The binder, an antibody Fv, covered a largely acidic surface of a bacterial DUF4314 domain-containing protein, made up of several strands, neighbouring loops and a little helix. All structures and binding outcomes described here were computed rather than measured.

Target sequence: MSNKTSKFRPGDIVRVLNGVRDPDFQANIGGWSGKVEEVDLIEDGSWLYTIVWDQDTLSVAGDDYESECERNNLDFERIYLEEKDLELIIISGSDNNDSFLA

Starting design: VH: EVQLQESGPSLVKPSQTLSLTCSVTGDSITDGRWSWIRKFPGNKLEYMGYISSGGSTNYHPSLKSRISITRDTSKNQYYLQLNSVTTEDTATYYCARSSLQYWGQGTSVTVSS VL: DIVLTQSPATLSVTPGDSVSLSCRASQSVRIFLHWYQQKSHESPRLLIKYISKSLSGIPSRFSGSGSGTDFTLSINSVETEDFGMYFCQQDRFRPSTFGGGTKLEIK

Modelled complex:
């Protein structure tokens, strides 16, 4: 097994790339952002990221997303996405300007 | 590393409120998702609910009318309150951190007159 | 609630046997299926998450497989320390639910 390093780590702030849809009911989630909570290497060799949505995202998602998640017994506060669907906004501990997107 | 420890009474009378404390060391309860799980006689496990890093809660629908999960971040503790208990609430109660990798030792609670 | 049906309820084996424990979900839980071991007087121990990812420190004789609704925990060459209860858990839908368990006991 080779040493494999994930692109993102817990504490990083990431954004969902344009065109990505929620895996459960296909809502458009492109541009949504949150904090990486967990990172797991799964069976197919890909990284699974547990992302907790930030407050700005929850506000933008609004009642429609929350209602759809509740109707389907799904967690609306966090999501599980693959590395290819994400880009970094803030490195954990970074002093880069991040206020524009948060 | 992360350690969790339940504390509270081992005997509660029917109709009273069960109150348990989970004391956490090795990590802040403002990170992650902090859960209560119980195991009934007969080895049946029930996920009771959680409090998230931001303080929001989610509860098992069958408990929603009588459960409360709260926290005190200054003490690094979170709490279970279960109102109006019956003998059917007799169980071992566990606190656990999200992904359920870290569990407390469990505390046995009997509801009896 | 998503029902997880574990079978068999009890599995009696001799150390050295290889066994498979079944967990079936009432609807697809995708990859969000996890396995726990619980020995007498101990807290549950997470063995496998996301169907097949073994946790650090878990013996390689434990493995998980399946997809969607049908999942298997395999123990290759059971050792005496493996006897106890095994539970599956789904974490796709709220409330998260556990299976009824399989007791692995010495024959």
């Amino acid at each position: 097994m080779s040493n494999k390093t994930s692109k993102f780590r817990p504490g990083d702030i990431v954004r969902v790339l344009n065109g990505v849809r929620d895996p459960d009911f296909q809502a458009n989630i492109g541009g949504w952002s949150g904090k990486v909570e967990e990172v797991d290497l799964i069976e197919d060799g890909s990284w699974l990221y547990t992302i907790v949505w930030d407050q700005d995202t929850l506000s933008v998602a609004g009642d429609d997303y929350e209602s759809e998640c509740e109707r389907n017994n799904l967690d609306f506060e966090r999501i599980y996405l693959e590395e290819k669907d994400l880009e970094l906004i803030i490195i954990s501990g970074s002093d880069n300007n991040d206020s524009f997107l948060a | 590393e992360v350690q969790l420890q339940e504390s509270g009474p081992s005997l509660v009378k029917p109709s009273q409120t069960l109150s348990l404390t989970c004391s956490v060391t090795g990590d802040s309860i403002t990170d992650g998702r902090w859960s209560w799980i119980r195991k009934f006689p007969g080895n049946k496990l029930e996920y009771m609910g959680y409090i998230s890093s931001g303080g929001s809660t989610n509860y098992h629908p069958s408990l929603k009318s009588r459960i409360s999960i709260t926290r005190d971040t200054s003490k690094n503790q979170y709490y279970l309150q279960l109102n109006s208990v019956t003998t059917e609430d007799t169980a071992t109660y566990y606190c656990a951190r999200s992904s359920l990798q870290y569990w407390g030792q469990g505390t046995s609670v009997t509801v009896s007159s | 609630d998503i029902v997880l049906t574990q079978s068999p309820a009890t599995l009696s084996v001799t150390p050295g046997d290889s066994v498979s424990l079944s967990c079936r979900a009432s609807q697809s839980v995708r990859i969000f299926l996890h396995w726990y071991q619980q020995k007498s007087h101990e807290s549950p121990r997470l063995l496998i998450k996301y169907i097949s990812k073994s946790l650090s420190g878990i013996p390689s004789r434990f493995s998980g497989s399946g997809s969607g609704t049908d999942f298997t925990l395999s123990i290759n060459s059971v050792e005496t320390e493996d006897f106890g209860m095994y539970f599956c858990q789904q974490d796709r839908f709220r409330p998260s639910t556990f299976g009824g368990g399989t007791k692995l006991e010495i024959k």

Numbering is sequential along each chain rather than by an antibody scheme. Binder residues carry VH or VL, and unprefixed residues belong to the target.

At the start, VL K49 and VL K53 formed salt bridges with D40, VL R30 and VL R92 with D24, and VH R33 with D75. VL Y50 lay against D40, I42 and L48, VL F32 against Y80, and VL F93 against N73 and L74. Each mutant was made from, and compared with, the best design so far, called the template.

## Mutant 1

VH S52K, VH S56R and VL K53H together scored far below the template. The two CDR-H2 serines had sat at E77, VH S56 hydrogen bonding to it, while the CDR-L2 lysine had paired with D40. The mutant could not be placed reliably on the target, so contacts offered no explanation.

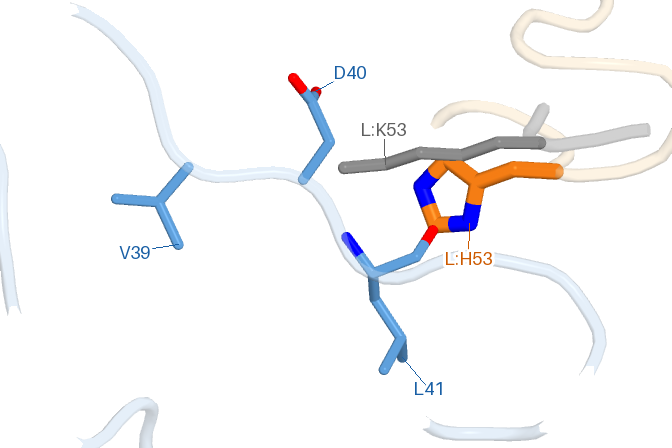
VL K53H near V39, D40 and L41, with the old side chain gray, the new one orange and target residues blue. Here and below, any dashes link polar atoms that lie close in one sampled model; a bond that most other predictions lack is treated as absent in the text.

## Mutant 2

VL R94N, in CDR-L3, scored below the template. Asparagine kept the backbone hydrogen bond with N73 but lost the arginine's bond to the L74 backbone and its packing against D75, probably because it was too short. A new hydrogen bond from VH Y50 to D75 did not compensate.

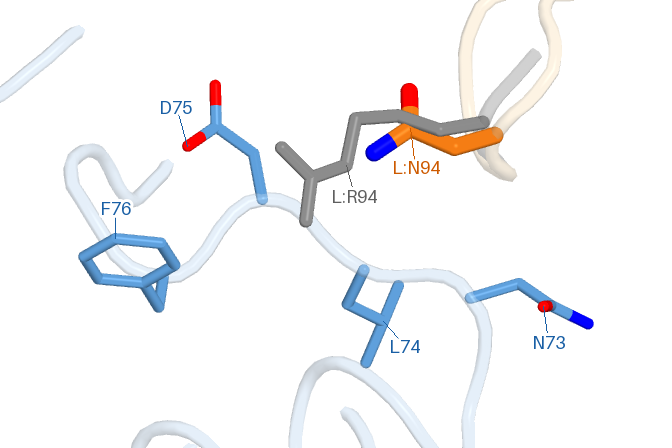
VL R94N beside N73, L74, D75 and F76.

## Mutant 3

Combining VH S56R, VH S98N and VL R94L gave a mutant that scored above the template and replaced it. VH R56 exchanged a hydrogen bond to E77 for a salt bridge and lay along F76 and E77. VL L94 kept the backbone bond with N73 and packed against L74 and D75, while VH Y50 again bonded to D75. VH N98, in CDR-H3, only grazed E38 and R78. Charge pairing and nonpolar packing plausibly helped, but no change was isolated.

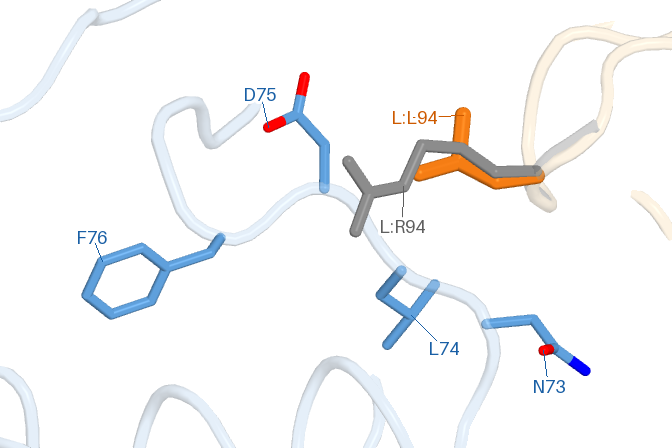
VL R94L beside N73, L74, D75 and F76.

## Mutant 4

On its own, VL K53H scored above the template and was carried forward. Histidine gave up the salt bridge with D40 and rested on L41. VH N98 settled against E37 and E38 and VL I31 against I42, although VL S52 lost a hydrogen bond to E43. With VL K49 already pairing with D40, contact with a leucine may have been worth more than a second charge.

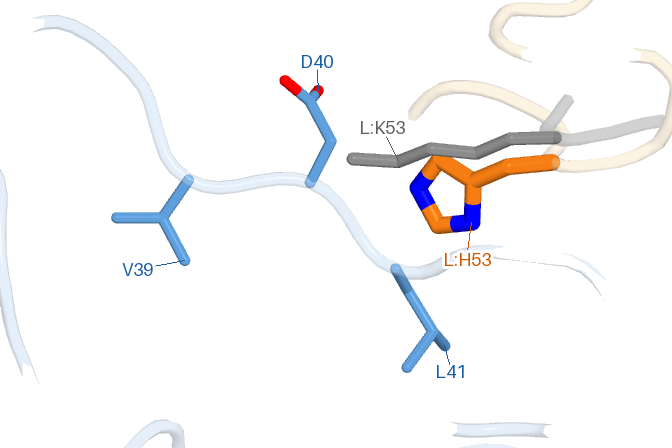
VL K53H near V39, D40 and L41.

## Mutant 5

The pair VH R56G and VL F32Y scored below the template. The arginine had by now bridged to E66 and packed against E77, whereas glycine hardly reached E77. In CDR-L1, tyrosine met Y80 as phenylalanine had. Losing the arginine therefore seemed the likelier cost, one that new salt bridges elsewhere did not offset.

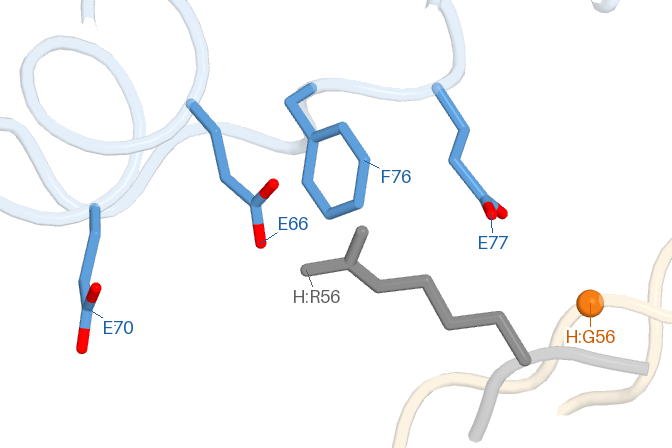
VH R56G near E66, E70, F76 and E77.

## Mutant 6

With VL R30H, VL K49Y and VL Y50H, the design scored far below the template. The first change removed a salt bridge to D24, and the second those to E38 and D40. VL H50 hydrogen bonded to D40 but no longer covered I42 and L48, and the binder shifted on the target. Mostly neutral rings were probably poor substitutes for positive charges facing these carboxylates.

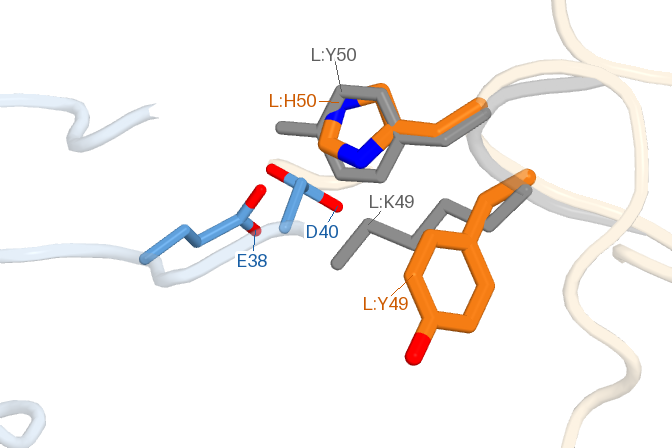
VL Y50H and VL K49Y near E38 and D40, with the old binder laid onto the new pose.

## Mutant 7

VH R56N, VH N98R and VL F93H scored far below the template. The replaced residues had engaged E66 and E77, E37 and E38, and N73 and L74, respectively. No dependable model of the complex emerged, leaving the cause unresolved.

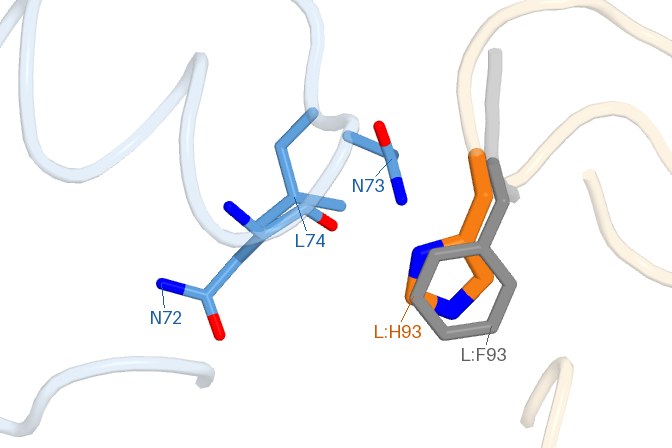
VL F93H beside N72, N73 and L74.

## Mutant 8

The mutant carrying VL F32G and VL R92F scored far below the template. Glycine lost the contact with Y80, and VL F92 reached L74 and Y80 at the price of a salt bridge with D24. VH N98 also lost its packing against E37 and E38. An aromatic ring supplied from CDR-L3 apparently could not make up for these losses.

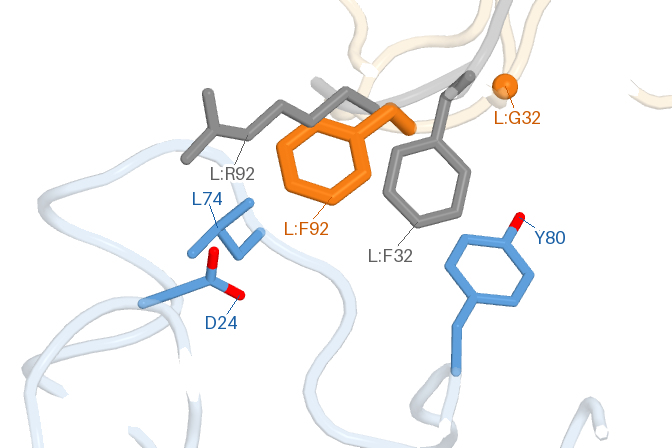
VL R92F and VL F32G near D24, L74 and Y80.

## Mutant 9

Together, VL F32T and VL F93Q scored far below the template. Threonine still touched Y80, and glutamine kept N73 but lost L74. Despite new hydrogen bonds from CDR-L2 to T50 and D40, the polar replacements probably buried less of Y80 and L74 than the two phenyl rings had.

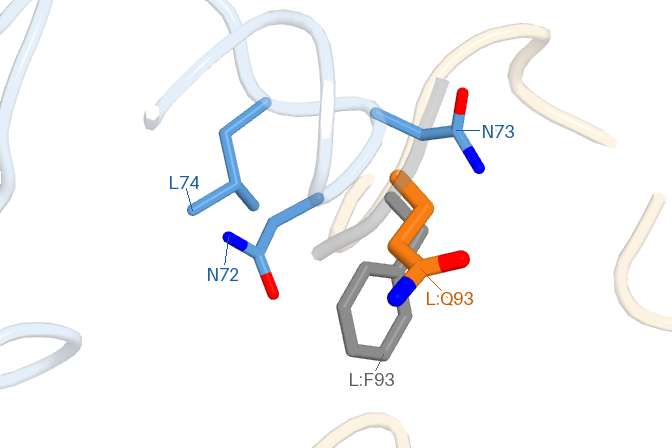
VL F93Q beside N72, N73 and L74.

## Mutant 10

VH S52K with VH G54S scored above the template, and both changes were kept. Where serine had hydrogen bonded to E77, lysine formed salt bridges with both D75 and E77. VH S54 added a hydrogen bond to E77 where glycine had made no lasting contact. VH R33 gained salt bridges with E37 and E38, although VH R56 lost its packing against E77. A positive charge and a hydroxyl plausibly suited this acidic loop. All three changes of mutant 1 had now been adopted in other combinations, suggesting that their effects depended on context.

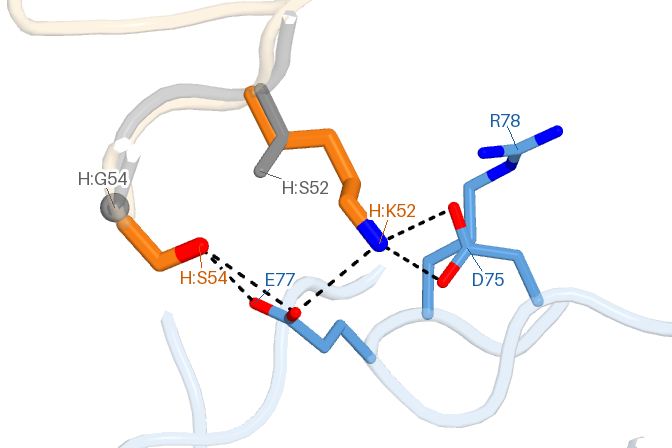
VH S52K and VH G54S near D75, E77 and R78.

## Mutant 11

After VH D31G and VH S54E, the design scored far below the template. Glycine removed the CDR-H1 salt bridge with K35. Glutamate lost the hydrogen bond to E77 and only brushed Q55, perhaps repelled by the acidic loop. VH R33 also lost its bridges to E37 and E38.

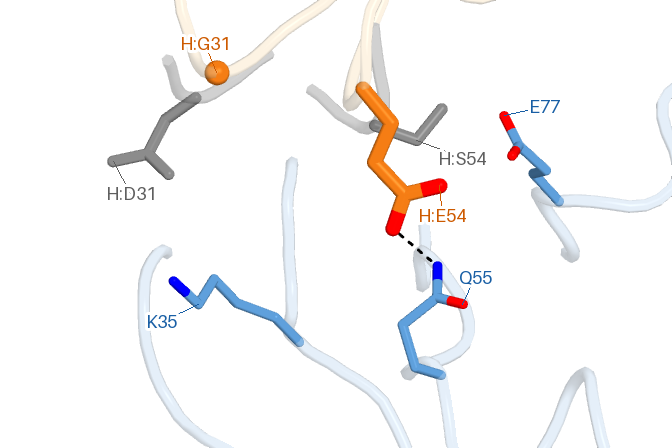
VH S54E and VH D31G near K35, Q55 and E77.

## Mutant 12

VH S53R scored about level with the template and was not kept. Serine had scarcely touched V52, and arginine came near the like-charged K35 without forming a salt bridge. Extra positive charge seemed to offer little without an acidic partner.

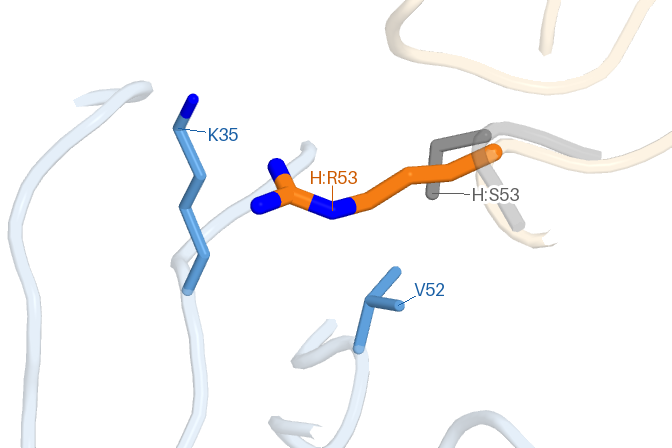
VH S53R near K35 and V52.

## Mutant 13

The single change VL K53's histidine successor underwent here, VL H53V, scored much like the template, which was retained. Valine preserved the contact with L41 and added I42. This suggested that packing against the nonpolar patch mattered more than the histidine ring itself.

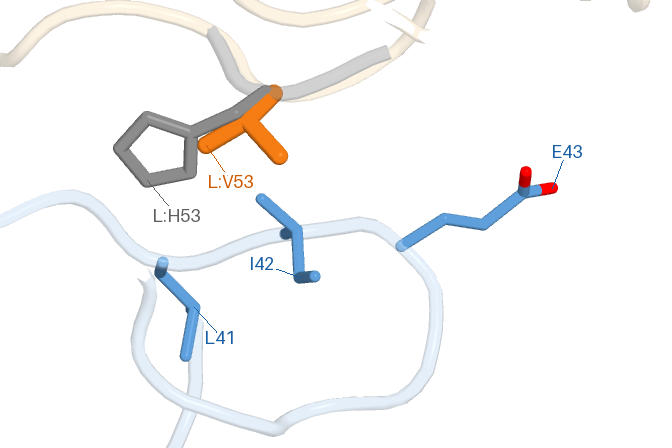
VL H53V beside L41, I42 and E43.

## Mutant 14

The framework change VL K49P scored far below the template. Lysine had bridged E38 and D40, and the mutant had no reliably predicted position on the target. Proline removed that charge and may also have distorted the backbone leading into CDR-L2.

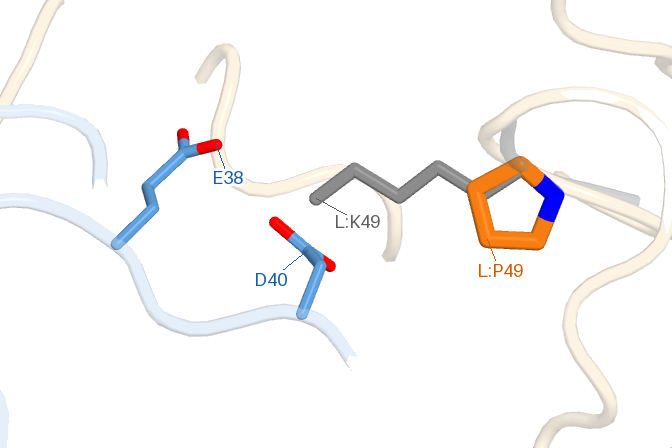
VL K49P near E38 and D40.

## Mutant 15

VH S54V, VH S99Y and VL F93W jointly scored far below the template. The serines had hydrogen bonded to E77 and E38, respectively, and the phenylalanine had covered N73 and L74. Three larger side chains may have crowded the interface, but the modelled complex was too uncertain to show this.

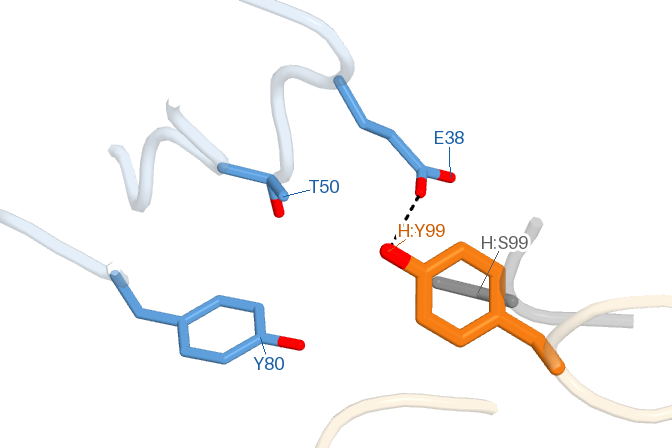
VH S99Y near E38, T50 and Y80.

## Mutant 16

The combination of VH G32I, VL Y50Q and VL F93L scored far below the template. It added bulk near E37 and removed the rings that had covered D40, I42 and L48 on one side and N73 and L74 on the other. Without a trustworthy placement, their effects could not be separated.

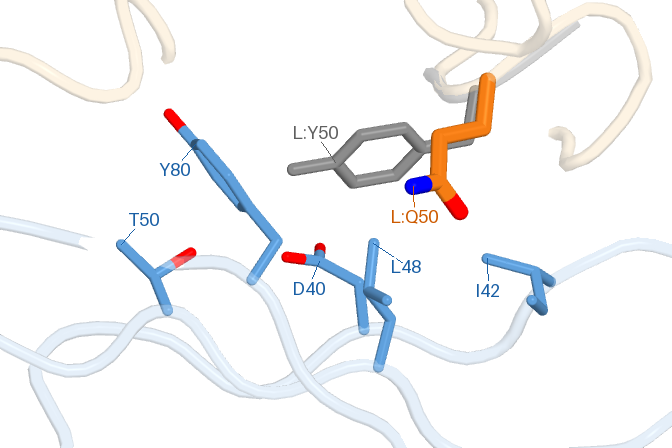
VL Y50Q near D40, I42, L48, T50 and Y80, with the mutant laid onto the template's pose.

## The resulting design

The best design was mutant 10, which scored far above the start and had a confidently predicted interface. It carried VH S52K, VH G54S, VH S56R, VH S98N, VL K53H and VL R94L.

Final design: VH: EVQLQESGPSLVKPSQTLSLTCSVTGDSITDGRWSWIRKFPGNKLEYMGYIKSSGRTNYHPSLKSRISITRDTSKNQYYLQLNSVTTEDTATYYCARNSLQYWGQGTSVTVSS VL: DIVLTQSPATLSVTPGDSVSLSCRASQSVRIFLHWYQQKSHESPRLLIKYISHSLSGIPSRFSGSGSGTDFTLSINSVETEDFGMYFCQQDRFLPSTFGGGTKLEIK

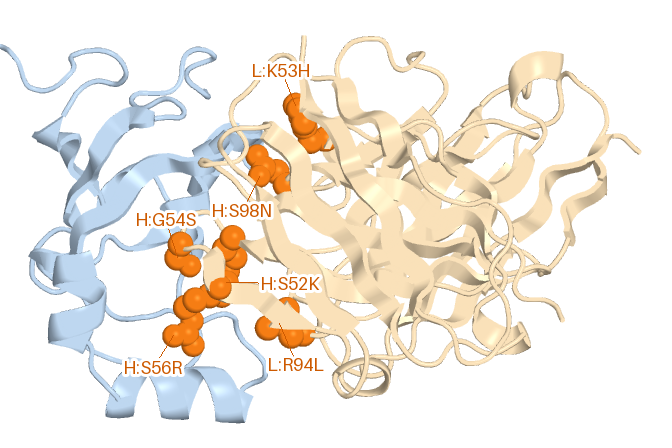
The whole final complex, with the target pale blue, the binder pale orange and side chains that differ from the start as orange spheres.

The predictions favored positive side chains placed directly against carboxylates: VH K52 and VH R56 at the E66, D75 and E77 cluster, VH R33 and VL K49 along E37, E38 and D40, and VL R30 and VL R92 at D24. Acidic VH D31 complemented K35, while small hydroxyl residues at VH 54 and VH 99 bonded to E77 and E38.

They also favored aromatic rings at VL 32, VL 50 and VL 93, covering Y80, the I42 and L48 patch, and L74, supported by leucine at VL 94 and histidine or valine at VL 53. They argued against proline at VL 49 and asparagine at VL 94. On the less direct evidence of combined changes, they also argued against removing the final design's salt bridges, trading its rings for small or polar residues, placing an acid near E77, or enlarging the hydrogen-bonding serines.